# Substitutions in an antibody Fv against PemK

The target was the growth inhibitor PemK: MIRGEIWTVAGGVYTTKTRPAVIVQDGLFDATLSVVVAPMTSHLLDAPLMRIRIPAGEGGLSGLDRDSDVMVDKLTAVRRSNVLARVGRLTSEQLVEVERSLMAFLGLAR

The starting Fv, numbered sequentially along each chain, was: VH: EVQLVESGGGLVQPGGSLRLSCSASGFTFSNYAMHWVRQVPGKGLVWISFTNHNGLNIAYADSVRGRFIISRDNAKNTLYLEMNNLRGEDTAVYYCARQGRYIQDWGQGTLVTVSS VL: DIQLTQSPDSLAVSLGERATINCKSSQSLKDEDDDDIPDNWYQQRPGQPPRLLIHWTDNRASGVPDRFSGSGFGTDFTLTITSLQAEDVAIYYCQQNNYPSTTFGQGTKLEIK

In silico complex, binder last:
Amino acid sequence: MIRGEIWTVAGGVYTTKTRPAVIVQDGLFDATLSVVVAPMTSHLLDAPLMRIRIPAGEGGLSGLDRDSDVMVDKLTAVRRSNVLARVGRLTSEQLVEVERSLMAFLGLAR
Amino acid sequence: EVQLVESGGGLVQPGGSLRLSCSASGFTFSNYAMHWVRQVPGKGLVWISFTNHNGLNIAYADSVRGRFIISRDNAKNTLYLEMNNLRGEDTAVYYCARQGRYIQDWGQGTLVTVSS
Amino acid sequence: DIQLTQSPDSLAVSLGERATINCKSSQSLKDEDDDDIPDNWYQQRPGQPPRLLIHWTDNRASGVPDRFSGSGFGTDFTLTITSLQAEDVAIYYCQQNNYPSTTFGQGTKLEIK
């Protein structure tokens, strides 16, 4: 698991149904029992400060079947045992967008 | 090319044990969840067991819980199914299957026959 | 657990015509985000392992001809084969994941009339 990869996750508050999620935790902390993720949804919302649109990846980098939003406002920790399988990854540009939105959402971009 | 090759099937008496193996190649095995699915000849597909990418999350169908043990060795790119206390109803072709977002690839299957 | 019921159990269709196979789920897996429930379709030709045809309700897998299509909403899903070919003789299964388990429909046998 690497930061910026998309994995299927389960068993969390926002993952009672399995869904793709972006790994946002830095590799320096790979020894933790849980991992911090940003869940994804195909229920698109036009809220660019909290939602980052990732296009479907028809065999592309993201591996997504449908256009999806990264839900920065639903950042959560999941147990590593509830990370099921790799879907794909974000581009470097998309990951930067997620990072900027996280900083803004958490009040760190002052 | 993705390949999944099951082995270890054969004839066994009721109450006996077998261990199935599924050798994987052509992909990064440790990125994927794996399933065992069985099919009685002439019948439909029946799911029996699942493990996530690292073996820490495991599930079984009720019909095999407590008798079958799924495991994986990511260093050897191999999925296992240990089958204990076998019954006639366990007679089937056993497939291993690879899951990313969905079950994408299947092996050719290995036949297990439970007969006295 | 989810139950998937396919209809019909068997179907005979003339070459070049349309075949329609239905799958009904015993429950809707719609969540608070109103995301689609994945419904997948598999083809199993005689003597072969299953092959993925359709993933996530309406996405054709790599190498699947465009005469195969999927659709569905809620608990009702459909596999459609237009311009039926001889090689399409097979058993077709719908499938849904219900973490931690998964479920297959009972199968629909497709034959040439």

All structures and binding outcomes below were computed predictions, and none was measured experimentally.

## Heavy-chain loops and the acidic CDR-L1

The first variant changed heavy-chain leucine 56, which lay against target Ser81, to tyrosine, and light-chain aspartate 35, which grazed target His43, to tryptophan. With these substitutions, we saw looser predicted binding. Tyr56 kept its contact, Trp35 covered target Arg19, Pro20, Thr41 and Ser42, and light-chain Asp33 lost its salt bridge to target Lys74. The bulky indole may have disturbed CDR-L1. The starting Fv remained the working design.

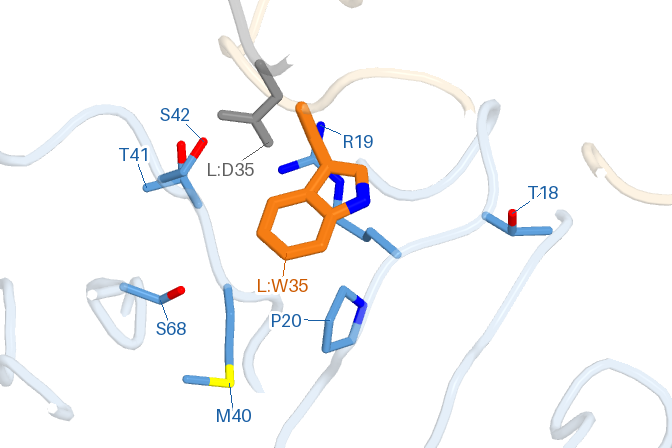
Light-chain aspartate 35 to tryptophan near target Arg19, Pro20, Thr41 and Ser42, with the old side chain gray, the new one orange and target residues blue. Each close-up shows one of several predicted models, with close polar atoms joined by dashes; a bond that most other predictions lack is treated as absent in the text.

Next, heavy-chain tyrosine 32, marginally touching target Leu84 and Ala85, became glycine, and light-chain glutamate 32, brushing target Tyr14, became leucine. The predicted binding verdict was neutral, and neither was kept. Gly32 grazed target Ala85 and Leu32 settled against target Tyr14, suggesting that both original side chains were dispensable.

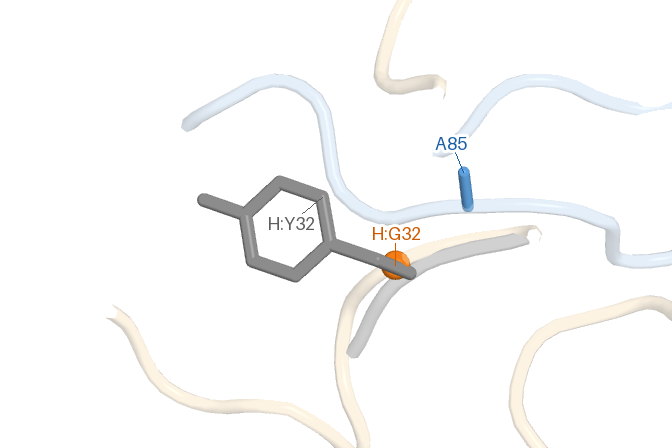
Heavy-chain tyrosine 32 to glycine beside target Ala85.

Heavy-chain histidine 53 to phenylalanine came with heavy-chain arginine 101 to leucine. His53 had contacted target Trp7 and Leu84; Arg101 had contacted target Thr8, Pro20 and Val87 and formed a salt bridge with Asp65. The complex was predicted to form more readily, and both entered the working design. Phe53 retained the backbone hydrogen bond to target Leu84 and added packing on Val83, while Leu101 touched only target Pro20. Nonpolar side chains probably suited these hydrophobic patches, though neither substitution was tested alone.

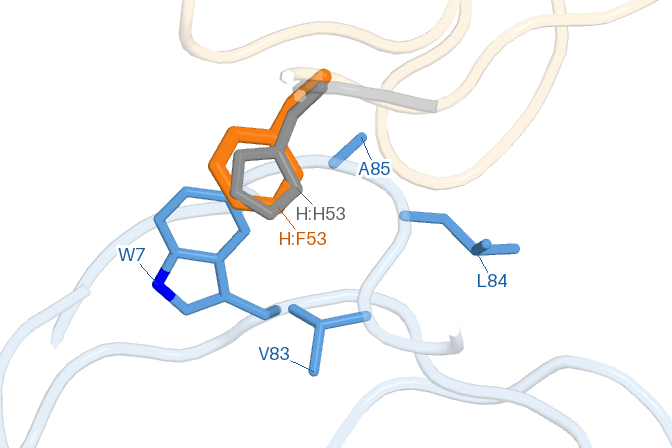
Heavy-chain histidine 53 to phenylalanine among target Trp7, Val83 and Leu84.

Heavy-chain asparagine 31, which rested on target Arg86 and bonded to its backbone, became aspartate; light-chain aspartate 36, hydrogen-bonded to target Ser42, became threonine. We saw steady predicted binding and kept neither. Thr36 lost its bond, while Asp31 preserved both contacts, presumably because backbone pairing depends little on the side chain.

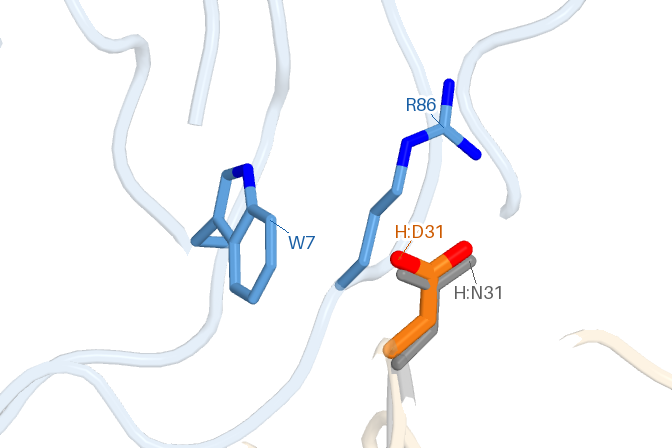
Heavy-chain asparagine 31 to aspartate near target Trp7 and Arg86.

Heavy-chain asparagine 31 to aspartate, at target Arg86, was then paired with heavy-chain leucine 101 to tyrosine, at target Pro20. The computed verdict was neutral, leaving the working design unchanged. Contacts stayed the same, so the larger ring apparently offered nothing beyond leucine.

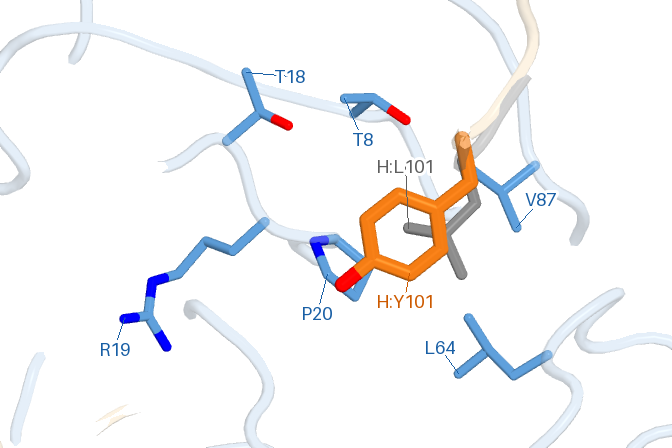
Heavy-chain leucine 101 to tyrosine near target Thr8, Pro20 and Val87.

Light-chain aspartate 31 to threonine and aspartate 33 to methionine replaced salt-bridge partners of target Arg19 and Lys74, respectively. The modelled complex formed as readily as before, and neither was adopted. Thr31 met target Lys17, and Met33 lay against target Tyr14, Arg19, Met71 and Lys74. Packing may have offset the lost charge pairs.

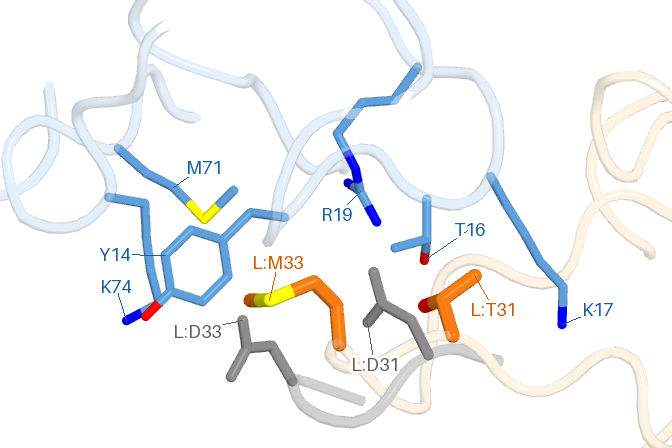
Light-chain aspartate 31 to threonine and aspartate 33 to methionine near target Tyr14, Lys17, Arg19, Met71 and Lys74.

## Around target Ser81 to Ala85, and back to CDR-L1

Heavy-chain asparagine 52 became glutamate and asparagine 57 became glutamine. Asn52 had hydrogen-bonded to the target backbone at Ser81 and Val83, and Asn57 to target Ser81 and Asn82. Introducing both loosened predicted binding, so they were dropped. Glu52 still touched target Leu84, and Gln57 target Ser81, but those bonds vanished. The longer side chains probably fitted poorly, and charged glutamate cannot donate a hydrogen bond.

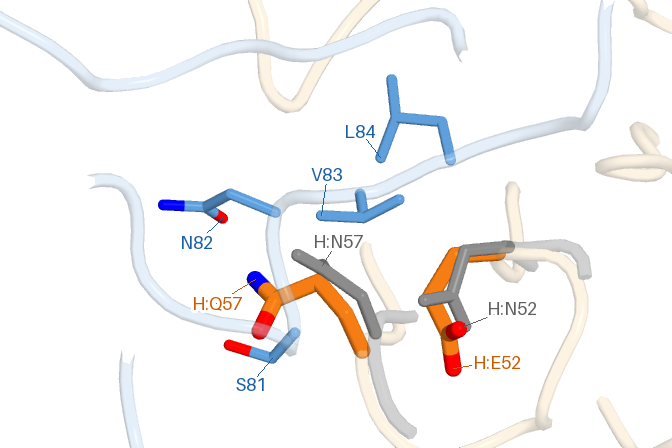
Heavy-chain asparagine 52 to glutamate and asparagine 57 to glutamine along target Ser81 to Leu84.

Light-chain aspartate 33, paired with target Lys74, became leucine, and light-chain aspartate 36, bonded to target Ser42, became phenylalanine. The predicted verdict was neutral, and the working design stood. Phe36 found no lasting partner, while Leu33 contacted target Tyr14, Arg19 and Met71 and bonded through its backbone to target His43, perhaps compensating.

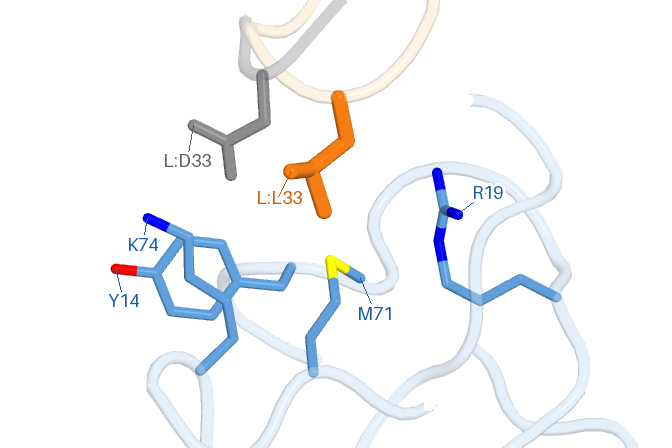
Light-chain aspartate 33 to leucine near target Tyr14, Arg19, Met71 and Lys74.

Heavy-chain leucine 56 to serine accompanied light-chain aspartate 35 to proline. Leu56 now only grazed target Ser81, while Asp35 bonded to target Arg19 and Thr41. The complex was expected to form more readily, and both were carried forward. Ser56 sat against target Ser81 and Pro35 against target His43; other light-chain residues gained contacts with target Thr16, Lys17 and Asn82. Proline may have favored a useful loop shape, though its share could not be separated from serine's.

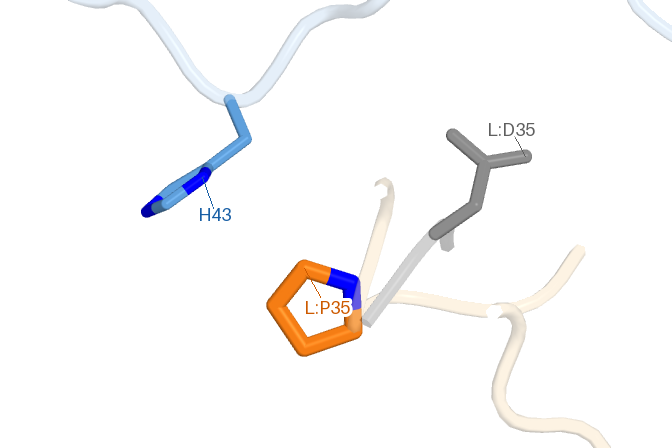
Light-chain aspartate 35 to proline beside target His43, with the old binder laid onto the new pose.

Heavy-chain phenylalanine 50 to methionine and asparagine 52 to lysine altered two residues resting on target Leu84. We saw far looser predicted binding and discarded both. Met50 lost steady contact, Lys52 made none of asparagine's bonds to the target backbone, and heavy-chain Phe53 and Asn57 also lost contacts. The disruption apparently spread through CDR-H2.

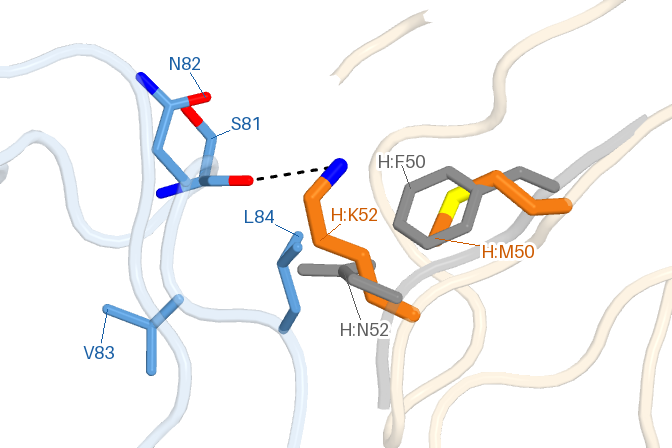
Heavy-chain phenylalanine 50 to methionine and asparagine 52 to lysine along target Ser81 to Leu84.

Light-chain aspartate 33, then contacting target Thr41, Met71 and Lys74, became methionine, and light-chain isoleucine 37, skimming target Lys17, became phenylalanine. The computed verdict was neutral, and neither was retained. Phe37 stayed peripheral, while Met33 met target Tyr14, Met71 and Lys74, again suggesting an even trade of charge for packing.

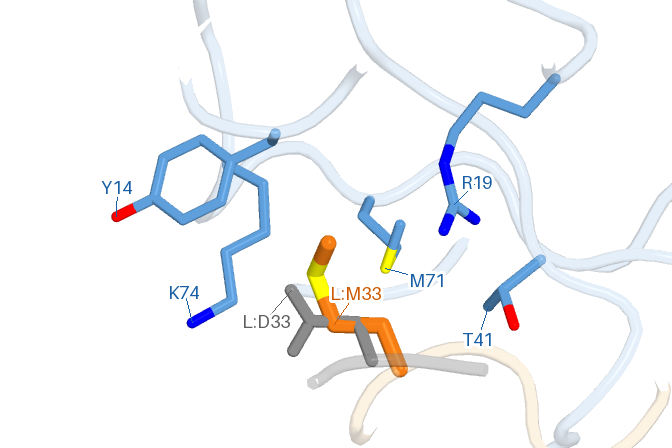
Light-chain aspartate 33 to methionine near target Tyr14, Met71 and Lys74.

Heavy-chain tyrosine 32 to histidine and alanine 33 to proline changed residues at the fringe of target Leu84 and Ala85. The modelled complex formed less readily, so both were set aside. His32 remained marginal and Pro33 pressed against both target residues, but heavy-chain Phe50 lost its packing, and Phe53 and Asn57 their bonds to the target backbone. Proline may have displaced the neighboring loop.

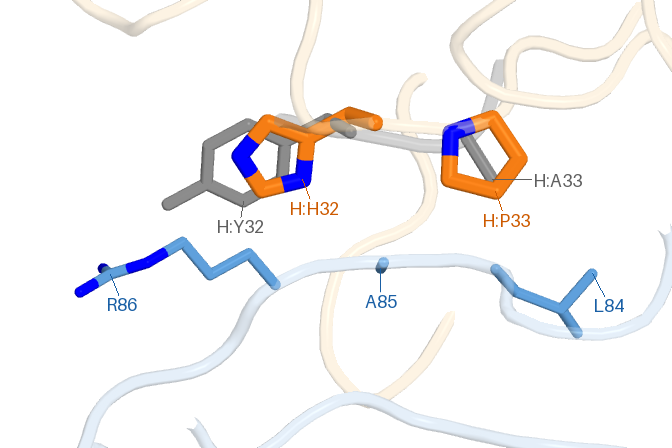
Heavy-chain tyrosine 32 to histidine and alanine 33 to proline near target Leu84, Ala85 and Arg86.

## Around target Thr16 to Thr18, Asp65 and Arg66

Light-chain asparagine 97, brushing target Thr18, became serine, and light-chain asparagine 98, without a stable partner, became tyrosine. We saw tighter predicted binding, and both joined the working design. Ser97 remained marginal, whereas Tyr98 lay across target Thr16 and Lys17 and hydrogen-bonded through its backbone to target Thr18. Light-chain Pro100 also reached target Ala10 and Leu84. The ring may have helped seat CDR-L3, although serine could have contributed.

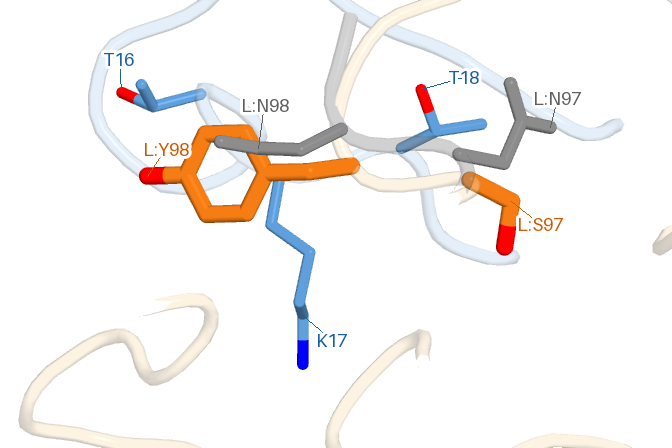
Light-chain asparagine 97 to serine and asparagine 98 to tyrosine beside target Thr16, Lys17 and Thr18.

Heavy-chain asparagine 31, on target Arg86, became alanine, and light-chain tyrosine 98, spanning target Thr16 to Thr18, became leucine. The predicted verdict was unfavorable, and neither was kept. Ala31 preserved its contacts, but Leu98 lost target Thr16 and part of the bonding to Thr18, making the missing ring the likelier cause.

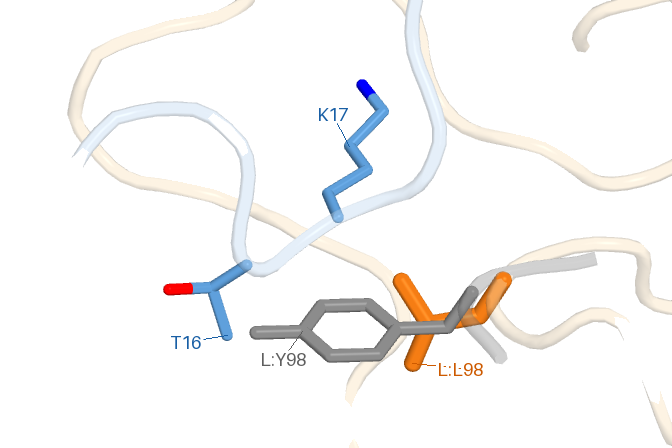
Light-chain tyrosine 98 to leucine beside target Thr16 and Lys17.

Light-chain aspartate 31, bonded to the backbone of target Lys17, became isoleucine, and light-chain asparagine 59, bonded to target Arg66, became glutamate. The complex was predicted to form far less readily, and both were rejected. Ile31 lay against target Thr16 and Lys17 and Glu59 gained a salt bridge to target Arg66, but the Lys17 bond disappeared, as did a bond from light-chain Tyr98 to target Thr18. These losses may have mattered, but did not fully explain so large a drop.

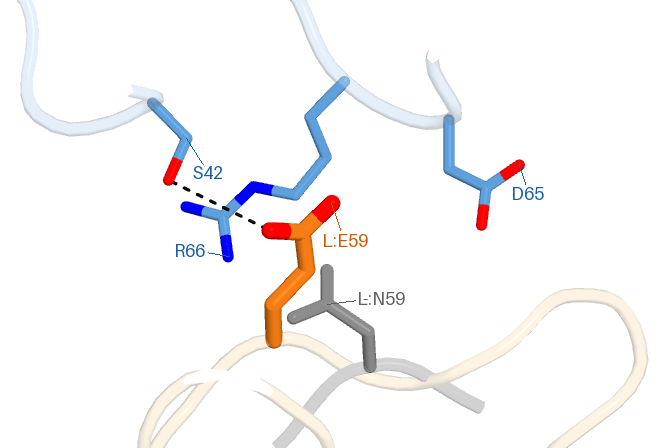
Light-chain asparagine 59 to glutamate near target Ser42, Asp65 and Arg66.

Heavy-chain asparagine 52, bonded to target Ser81 and Val83, became valine, and light-chain framework histidine 55, bonded to target Asp65, became tyrosine. We saw looser predicted binding and retained the working design. Tyr55 reproduced histidine's contacts, whereas Val52 kept only the packing on target Leu84. Valine's lack of a side-chain hydrogen-bond donor was the probable cause.

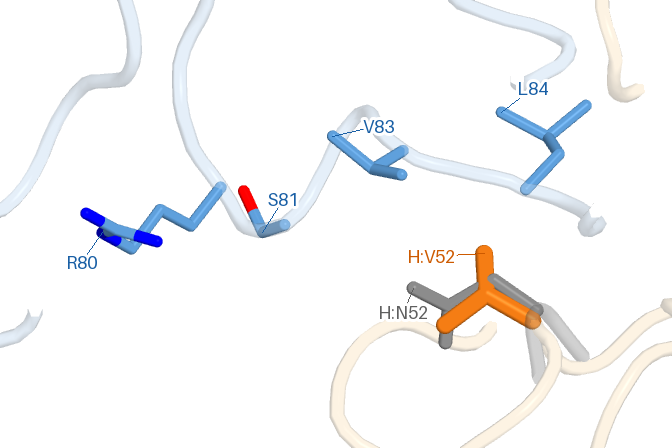
Heavy-chain asparagine 52 to valine near target Ser81, Val83 and Leu84.

## The whole interface

The best design carried heavy-chain Phe53, Ser56 and Leu101 with light-chain Pro35, Ser97 and Tyr98. Its predicted binding was far better than that of the starting Fv, and its interface was modelled with confidence.

Its sequence was: VH: EVQLVESGGGLVQPGGSLRLSCSASGFTFSNYAMHWVRQVPGKGLVWISFTNFNGSNIAYADSVRGRFIISRDNAKNTLYLEMNNLRGEDTAVYYCARQGLYIQDWGQGTLVTVSS VL: DIQLTQSPDSLAVSLGERATINCKSSQSLKDEDDPDIPDNWYQQRPGQPPRLLIHWTDNRASGVPDRFSGSGFGTDFTLTITSLQAEDVAIYYCQQSYYPSTTFGQGTKLEIK

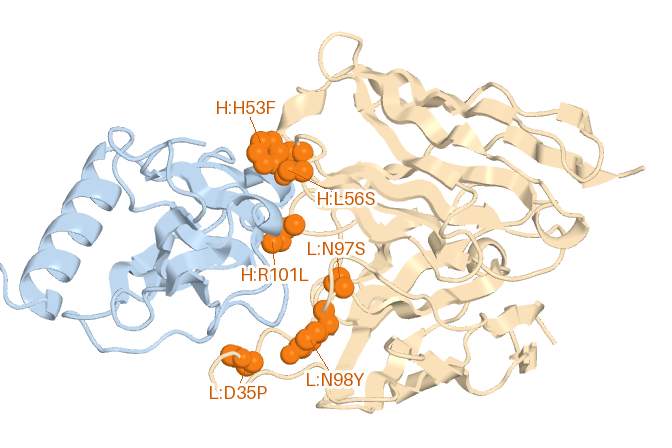
The final complex, with the target pale blue, the binder pale orange and side chains that differ from the start as orange spheres.

Along target Ser81 to Leu84, the predictions favored short hydrogen-bonding amides at heavy-chain 52 and 57, aromatic rings at 50 and 53, and a small serine at 56. They also favored heavy-chain Leu101 against target Pro20, light-chain Pro35 against target His43, and light-chain Tyr98 across target Thr16 to Thr18. Because substitutions came in pairs, these individual preferences remained inferences. Light-chain 33 accepted either acidic or hydrophobic side chains.

The predictions disfavored every variant that replaced heavy-chain Asn52, along with those carrying heavy-chain Pro33, light-chain Trp35 or Leu98, or light-chain Ile31 with Glu59. Added packing or a new salt bridge did not rescue predicted binding when hydrogen bonds to the target backbone were lost.